The target was a bacterial HTH arsR-type domain-containing protein.

Target sequence: MAVKLKALADPVRLRLFSAIASHAGGEACVCDVSAGLEVSQPTVSHHLKVLRDAGLLTSERRASWVYYAVVPDALASLSVLLGAVADTVGLPA

Starting minibinder sequence: SKEAIIKYFKEKLKKRAKEMGLEDEFPMVEGWSKALAEALVEAKEKGSPPALKLFMQIAVAMFYFMLGKEEAVEAYKFTRENL

Folding the sequences together gives this model.
Amino acid sequence: MAVKLKALADPVRLRLFSAIASHAGGEACVCDVSAGLEVSQPTVSHHLKVLRDAGLLTSERRASWVYYAVVPDALASLSVLLGAVADTVGLPA
Amino acid sequence: SKEAIIKYFKEKLKKRAKEMGLEDEFPMVEGWSKALAEALVEAKEKGSPPALKLFMQIAVAMFYFMLGKEEAVEAYKFTRENL
């Protein structure tokens, strides 16, 4: 859990994770996500590997591109932990 | 709107950073909170309920930790109203 939270504590990684999680079909390649962030593709690839190594993303090579997708169980685990904080304040998050 | 949420996050967290004596650290907090606001709006606009839920929960945790319970409730309501 702490590794996943650390991975999301960076503004670029937060936006990359959001872009992938919100992308149609639930997966995206480096080219799809880098266009909106004004960050080089090598930098984006590095951040995506950090997110994958933390267990937030999976990757699959398709022809000349690598596609990343959010790990559903990781999303659920984060929501359970963070939902307990929302319950403490009495909010339906 | 996205701009309203970003401005709200920035103003509340900047005020709290001054109170805590953490003004030098505020640029990093500002950058991260802007990214969070952008993620919330993106998840809402693209219709991704799991992502929206997660990012809202992150925002609530941030507000609770930084601002306390009462201001976290206010910040939650403002954020929901402006998505």

All structures and binding outcomes described here were computed rather than measured.

The first step, M28R, was predicted to be neutral. Neither the methionine nor the arginine at this position in the binder's second helix kept a lasting contact with the target, which probably left the added charge with little to act on. The starting design remained the current lead.

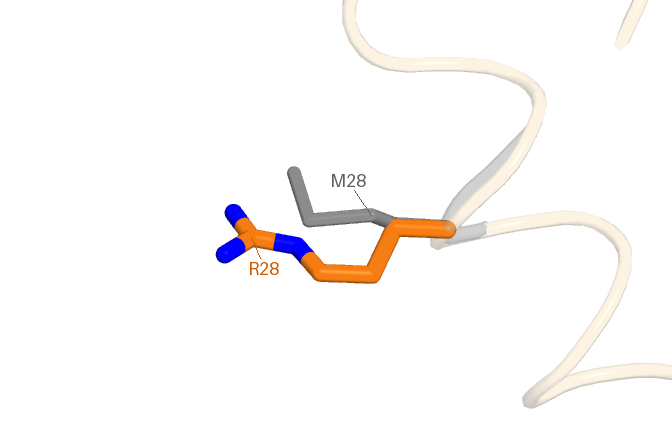
M28R, with no target residue near enough to draw; close-ups show the old side chain in gray, the new one in orange and target residues in blue. Only one of the repeated predictions is pictured each time, with dashes for its possible hydrogen bonds; the text counts only contacts that most of the models share.

With K7E and W32Q, the design underperformed in silico. The binder's Lys7 had no stable target contact, but its Trp32 had hydrogen-bonded to the backbone of target Leu8 and rested against Ala9, Asp10, Pro11 and Leu14. The variant could not be placed reliably. Losing the broad indole ring was the likelier cause, although the replacements were not tested separately.

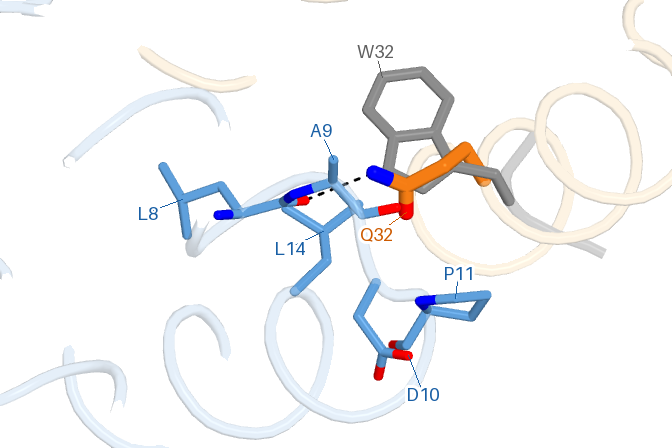
W32Q beside target Leu8, Ala9, Asp10, Pro11 and Leu14.

W32Y, S48D and Q57E together made the modelled interaction much weaker, and no dependable binding geometry emerged. Besides changing the tryptophan, this step altered the binder's loop residue Ser48, which had hydrogen-bonded to the backbone of target Ala21, and its third-helix Gln57, which had bonded to target Ser79. Carboxylates cannot ordinarily donate hydrogen bonds and are costly to bury, so either new acid may have contributed.

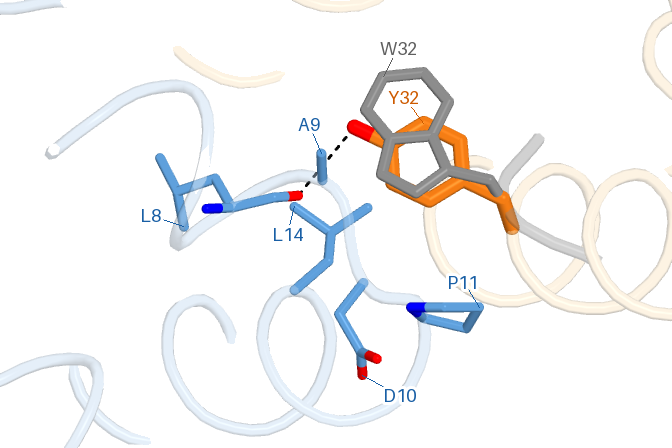
W32Y with target Leu8 through Pro11 and Leu14.

The combination of L54N, Q57V and A61W was computed to be strongly unfavorable. Along the binder's third helix, Leu54 had met target Leu75 and Leu78, Gln57 had reached target Ser79, Leu82 and Ala93, and Ala61 had faced target Val85. The variant's placement was uncertain. A polar amide among leucines, a shorter side chain at 57 and a bulky ring in place of a methyl group were all plausible liabilities.

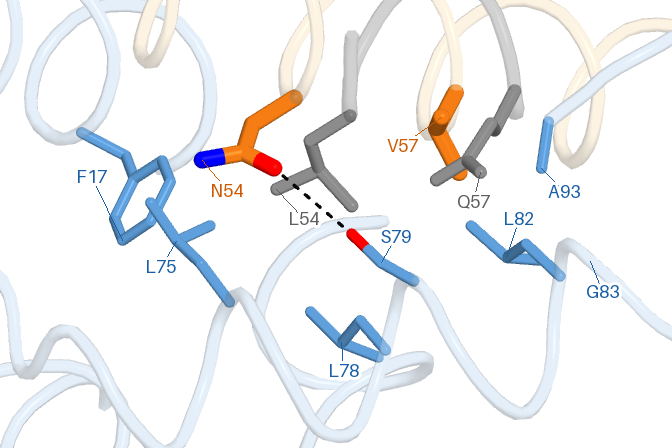
Q57V and L54N near target Phe17, Leu75, Leu78, Ser79 and Leu82.

Next came E42F, K46Y and Q57H, which were predicted to be deleterious. The binder's Glu42 had formed a salt bridge with target Arg15 and hydrogen bonds with Ser18 and the Ala19 backbone, while binder Lys46 had touched target Ser22. Phenylalanine could not supply those polar bonds, but with Gln57 also changed and no trustworthy model of the complex, the cause stayed unresolved.

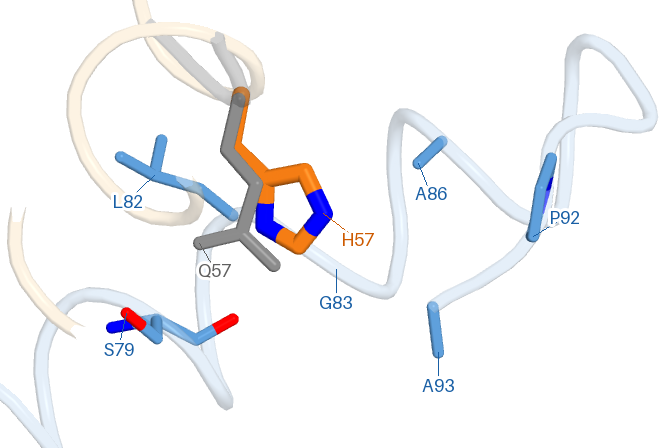
Q57H near target Ser79, Leu82, Ala86 and Ala93.

On its own, Q57T weakened the modelled interaction. The binder's glutamine had bonded to both the side chain and backbone of target Ser79 and lain against Leu82 and Ala93, whereas the threonine variant had no convincing bound arrangement. Short and partly polar, threonine may have offered neither the reach for those bonds nor enough nonpolar surface to compensate.

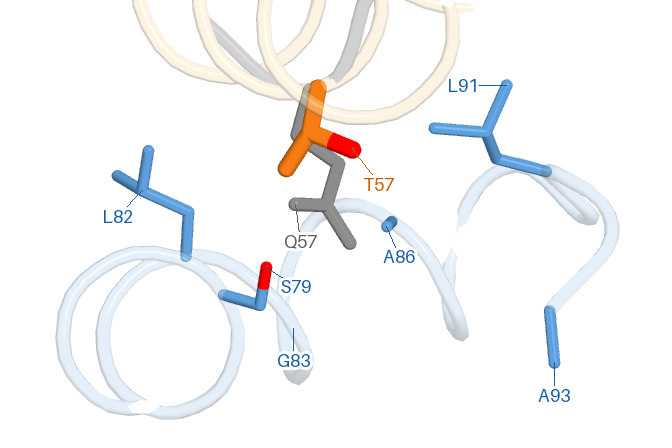
Q57T with target Ser79, Leu82, Ala86, Leu91 and Ala93.

The pair L36I and E38R underperformed by a wide margin in silico. In the binder's second helix, Leu36 had contacted target Leu14, and Glu38 had formed a salt bridge with target Arg15. The variant's position could not be established. Setting one arginine opposite another probably turned attraction into repulsion, though isoleucine's branching near the backbone could also have disturbed the fit.

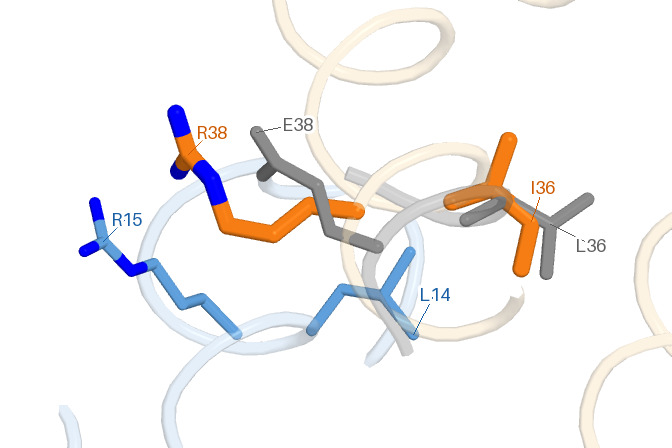
E38R and L36I opposite target Leu14 and Arg15.

K34E, F55L and Y64L were jointly predicted to be beneficial, and this variant became the current lead. Binder residue 34 had no lasting target contact in either form. Leu55 kept the phenylalanine's contact with target Ser18 but gave up Leu14 and Phe17, while binder Leu64 reached target Val85 as well as Val89. Elsewhere in the binder, Ala51 met target Ala21, Glu42 lost its hydrogen bonds and Ile58 left target Leu82. The smaller side chains may have let the helices settle together differently, but these mixed changes did not clearly explain the gain.

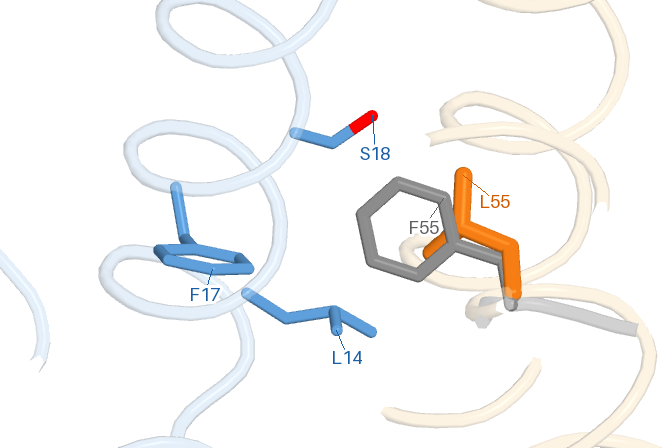
F55L beside target Leu14, Phe17 and Ser18.

A step in the binder's fourth helix, combining A72E, V73T and R80T, was computed to be highly unfavorable. Val73 had leaned on target Leu91, while binder Ala72 and Arg80 had only grazed target Leu91 and Pro92, respectively. No reliable complex was obtained. Extra charge and polarity beside the target's nonpolar tail offered one possible explanation.

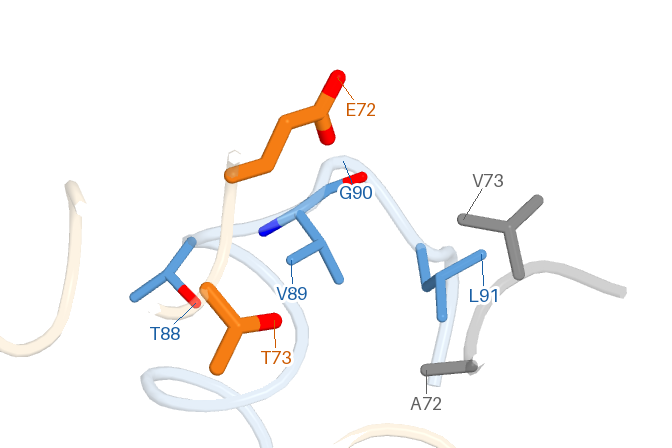
V73T and A72E, laid onto the earlier design's pose, with target Thr88, Val89, Gly90 and Leu91.

K10Q, P50K and L64Y left the modelled interaction about the same, and none was kept. Binder position 10 still had no steady partner, and Lys50 lost the proline's faint contact with target Leu75. The binder shifted, with its restored Tyr64 meeting target Leu81 instead of Val85 and Val89. Its Gln57 gained target Leu78 and its Ile58 gained target Leu8 and Leu14, perhaps offsetting contacts lost at target Arg15, Ala21 and Ser22.

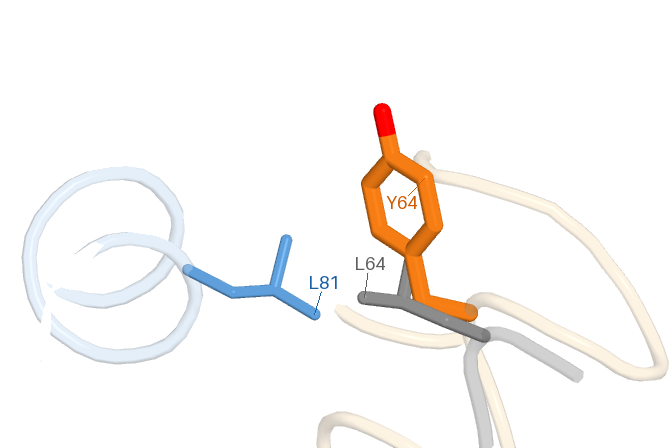
L64Y beside target Leu81, with the old binder laid onto the new pose.

Pairing L36M with L64Y gave a design that outperformed the current lead in silico and replaced it. Binder Met36 kept the contact with target Leu14, and Tyr64 again met target Leu81 as the binder shifted. The binder's Met28, Met56 and Gln57 picked up target Pro11, Leu82 and Leu78, respectively, while its Trp32, Glu38 and Lys46 lost some packing. Flexible methionine may have suited the new orientation. Its contribution was not isolated, however, because the previous step with L64Y had carried other replacements.

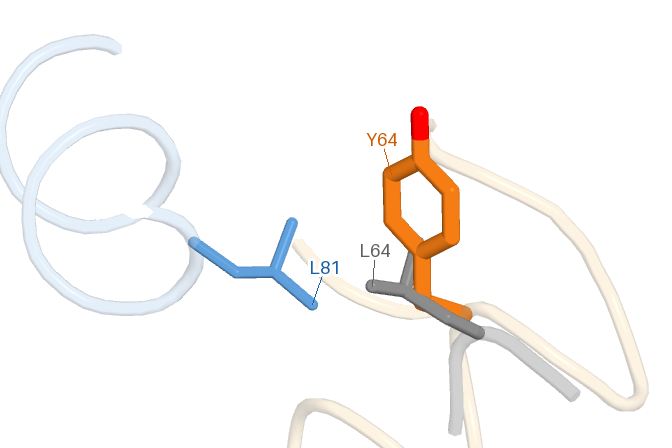
L64Y and target Leu81, with the old binder superimposed on the new pose.

The modelled interaction became far weaker with E34Q, L55S and A61W. In the current lead, Glu34 only brushed target Arg15, Leu55 lay against target Ser18, and Ala61 now sat by target Leu5 and Leu78. The variant had no well-defined placement. Both steps containing A61W had fared very poorly, consistent with limited room there, although the loss of Leu55's nonpolar bulk could also have mattered.

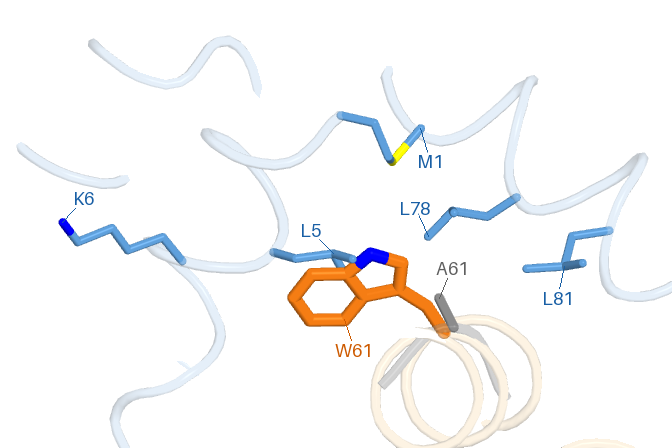
A61W, laid onto the earlier design's pose, among target Met1, Leu5, Lys6, Leu78 and Leu81.

M28I, M62R and K77M were computed to be unfavorable as a set. The binder's Met28 had rested on target Pro11 and its Met62 on target Ala9, and their successors only skimmed that region. Binder Met77 made fuller contact with target Leu91, and hydrogen bonds appeared to target Ser79 and Thr88, but some packing against target Asp10, Leu82 and Val89 disappeared. A looser fit near Ala9, or a charge at a nonpolar site, may have outweighed the gains.

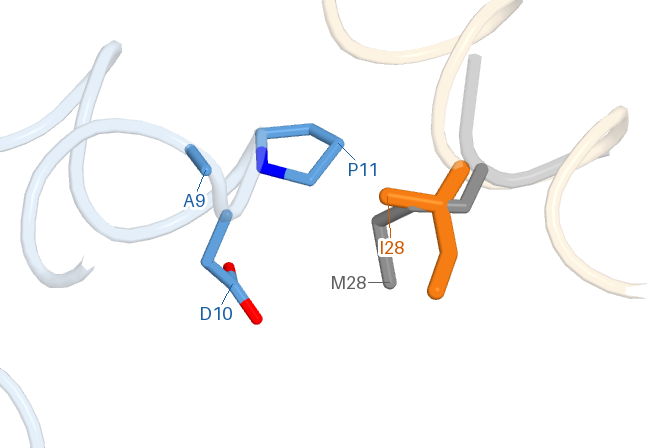
M28I near target Ala9, Asp10 and Pro11.

The single replacement A51I was predicted to be deleterious. Like alanine, isoleucine touched target Ala21 and Ser22. Farther along the binder's third helix, however, Leu55, Met56 and Ile58 lost target Ser18, Leu82 and Leu14, respectively, although binder Met62 gained target Leu5. The larger side chain seemed to act as a wedge, keeping its own contacts while displacing those of its neighbors.

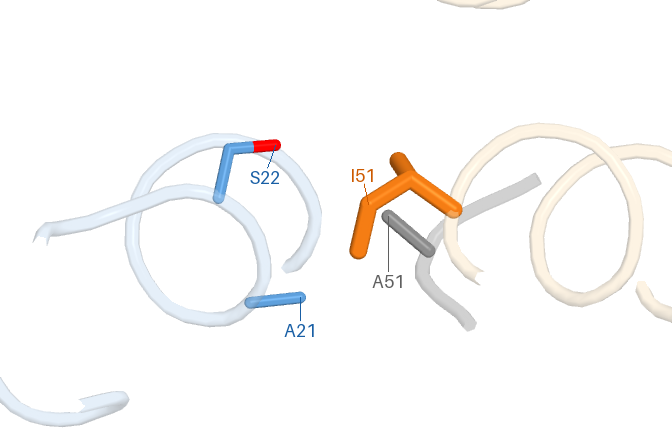
A51I against target Ala21 and Ser22.

A design carrying A51Y and I58E greatly underperformed in silico. Binder Ile58 had occupied a hydrophobic patch formed by target Leu8, Leu14, Phe17 and Leu75, where a glutamate would have to shed water without finding a countercharge. Tyrosine also added bulk where binder Ala51 had fitted against target Ala21 and Ser22. Either could have been responsible, and the variant's binding geometry was too uncertain to tell.

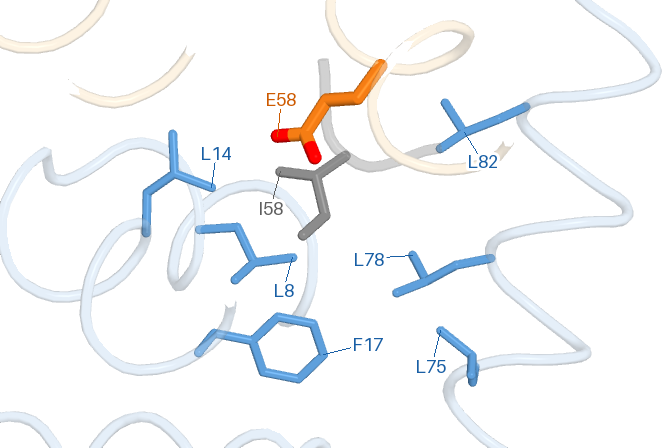
I58E among target Leu8, Leu14, Phe17, Leu75, Leu78 and Leu82.

With V73A alone, the modelled interaction grew stronger, and the replacement was carried forward. Binder Val73 had by now been touching target Val85, Thr88 and Val89, of which alanine kept only Thr88. The binder's Lys77 gained target Leu91, while its Trp32, Met56 and Tyr76 lost target Asp10, Leu82 and Val89, respectively. The contacts alone did not account for the result. Alanine may have relieved crowding or stabilized the fourth helix, since it favors helices more than valine does.

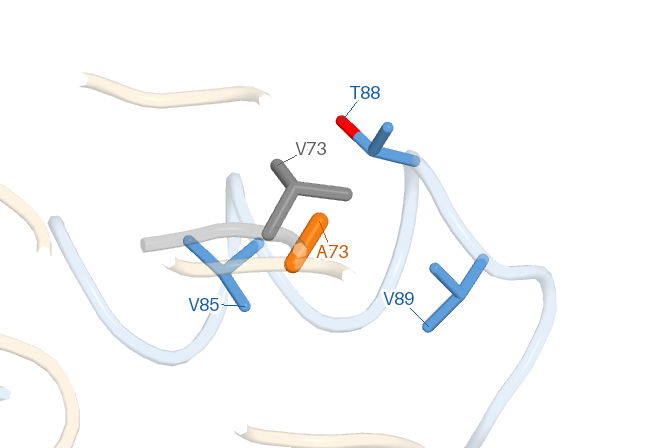
V73A beside target Val85, Thr88 and Val89.

A17L was predicted to be neutral and was not retained. Neither side chain at this position in the binder's first helix engaged the target steadily. The only change at the interface was that binder Gln57 traded packing against target Ser79 for a hydrogen bond to it.

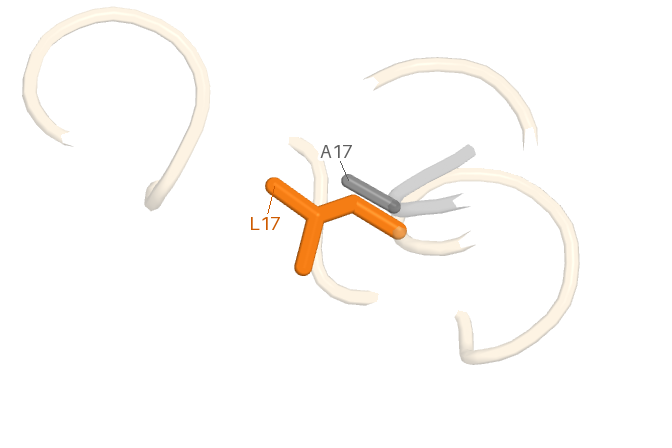
A17L, with no target residue close enough to be shown.

Together, M28R, S48N and Q57I were computed to be favorable, and all entered the current lead. Binder Arg28 exchanged methionine's contact with target Pro11 for a hydrogen bond to the backbone of target Ala9. The binder's Asn48 remained marginal, just reaching target Ser22, and its Ala35 lost target Pro11. Binder Ile57 kept the contacts with target Leu78, Ser79 and Leu82 and added Leu75, suggesting that this leucine-rich surface suited a side chain larger and less polar than threonine. M28R had been neutral in the starting design, but the binder had since shifted, so no single replacement could take the credit.

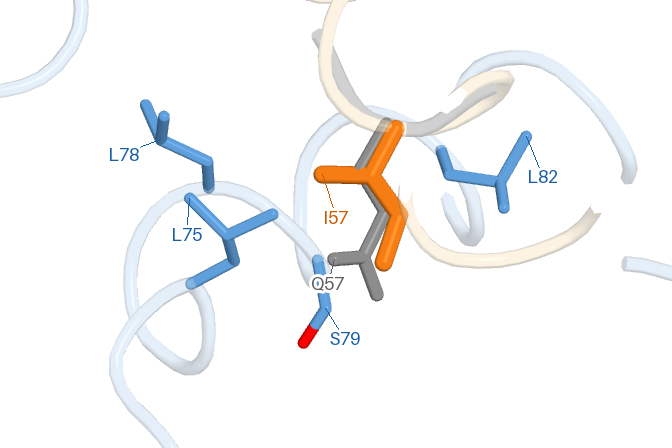
Q57I against target Leu75, Leu78, Ser79 and Leu82.

The step combining W32Y, I57Y and F65W was predicted to be strongly deleterious. Binder Tyr32 preserved the hydrogen bond to the target's Leu8 backbone and added contacts with Asp10 and Pro11. Binder Tyr57, however, left target Leu75, Leu78 and Ser79 to lie along Leu82, Gly83 and Ala86, and binder Trp65 lost phenylalanine's hold on target Met1 and Leu5. The binder moved, gaining some contacts elsewhere but pulling its Ile58 away from target Leu8, Leu14 and Phe17. The larger rings at 57 and 65 may have unseated the third helix, though neither was tested alone.

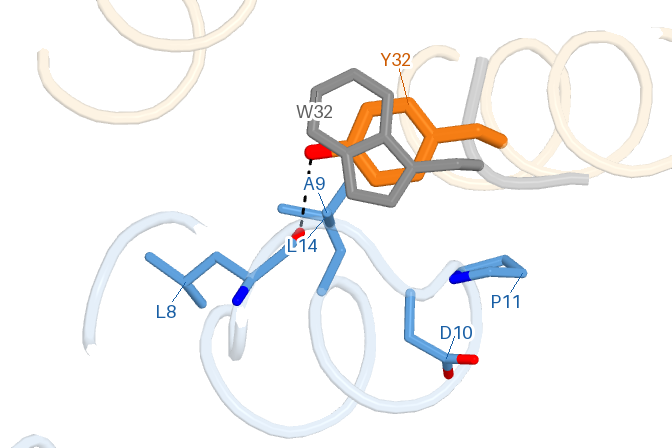
W32Y alongside target Leu8, Ala9, Asp10, Pro11 and Leu14.

The best design overall came from the step with M28R, S48N and Q57I, and it far outperformed the starting design in silico. It also carried K34E, L36M, F55L and V73A, with position 64 returned to tyrosine, and its interface was modelled with confidence.

Final sequence: SKEAIIKYFKEKLKKRAKEMGLEDEFPRVEGWSEAMAEALVEAKEKGNPPALKLLMIIAVAMFYFMLGKEEAAEAYKFTRENL

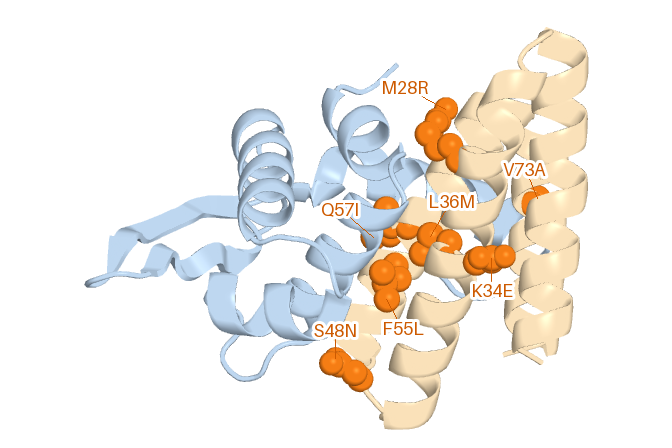
The whole final complex, with the target in pale blue, the binder in pale orange and side chains that differ from the start as orange spheres.

For this target, the predictions favored a hydrophobic face on the binder's third helix. At its center, Ile58 met target Leu8, Leu14, Phe17 and Leu75, while the binder's aliphatic Leu54, Ile57 and Val60 together covered target Leu75, Leu78, Leu82 and Val85. Binder Met62, Tyr64 and Phe65 extended that face to target Met1, Leu5, Ala9 and Leu81. Small side chains mattered too: alanine was preferred to isoleucine at binder position 51, to valine at 73 and, less certainly, to tryptophan at 61.

Around that center, the favored design placed an aromatic Trp32 and a flexible Met36 against target Leu14, and an acidic Glu38 opposite target Arg15. Its Arg28 and Trp32 hydrogen-bonded to the target backbone at Ala9 and Leu8, respectively, and its Tyr76 and Arg80 did so at target Pro92. The predictions disfavored threonine at binder position 57. On evidence from combined replacements only, they also argued against glutamine at 32, a positive charge at 38, polar or charged residues at 54, 55, 58 and 62, and larger rings at 57 and 65.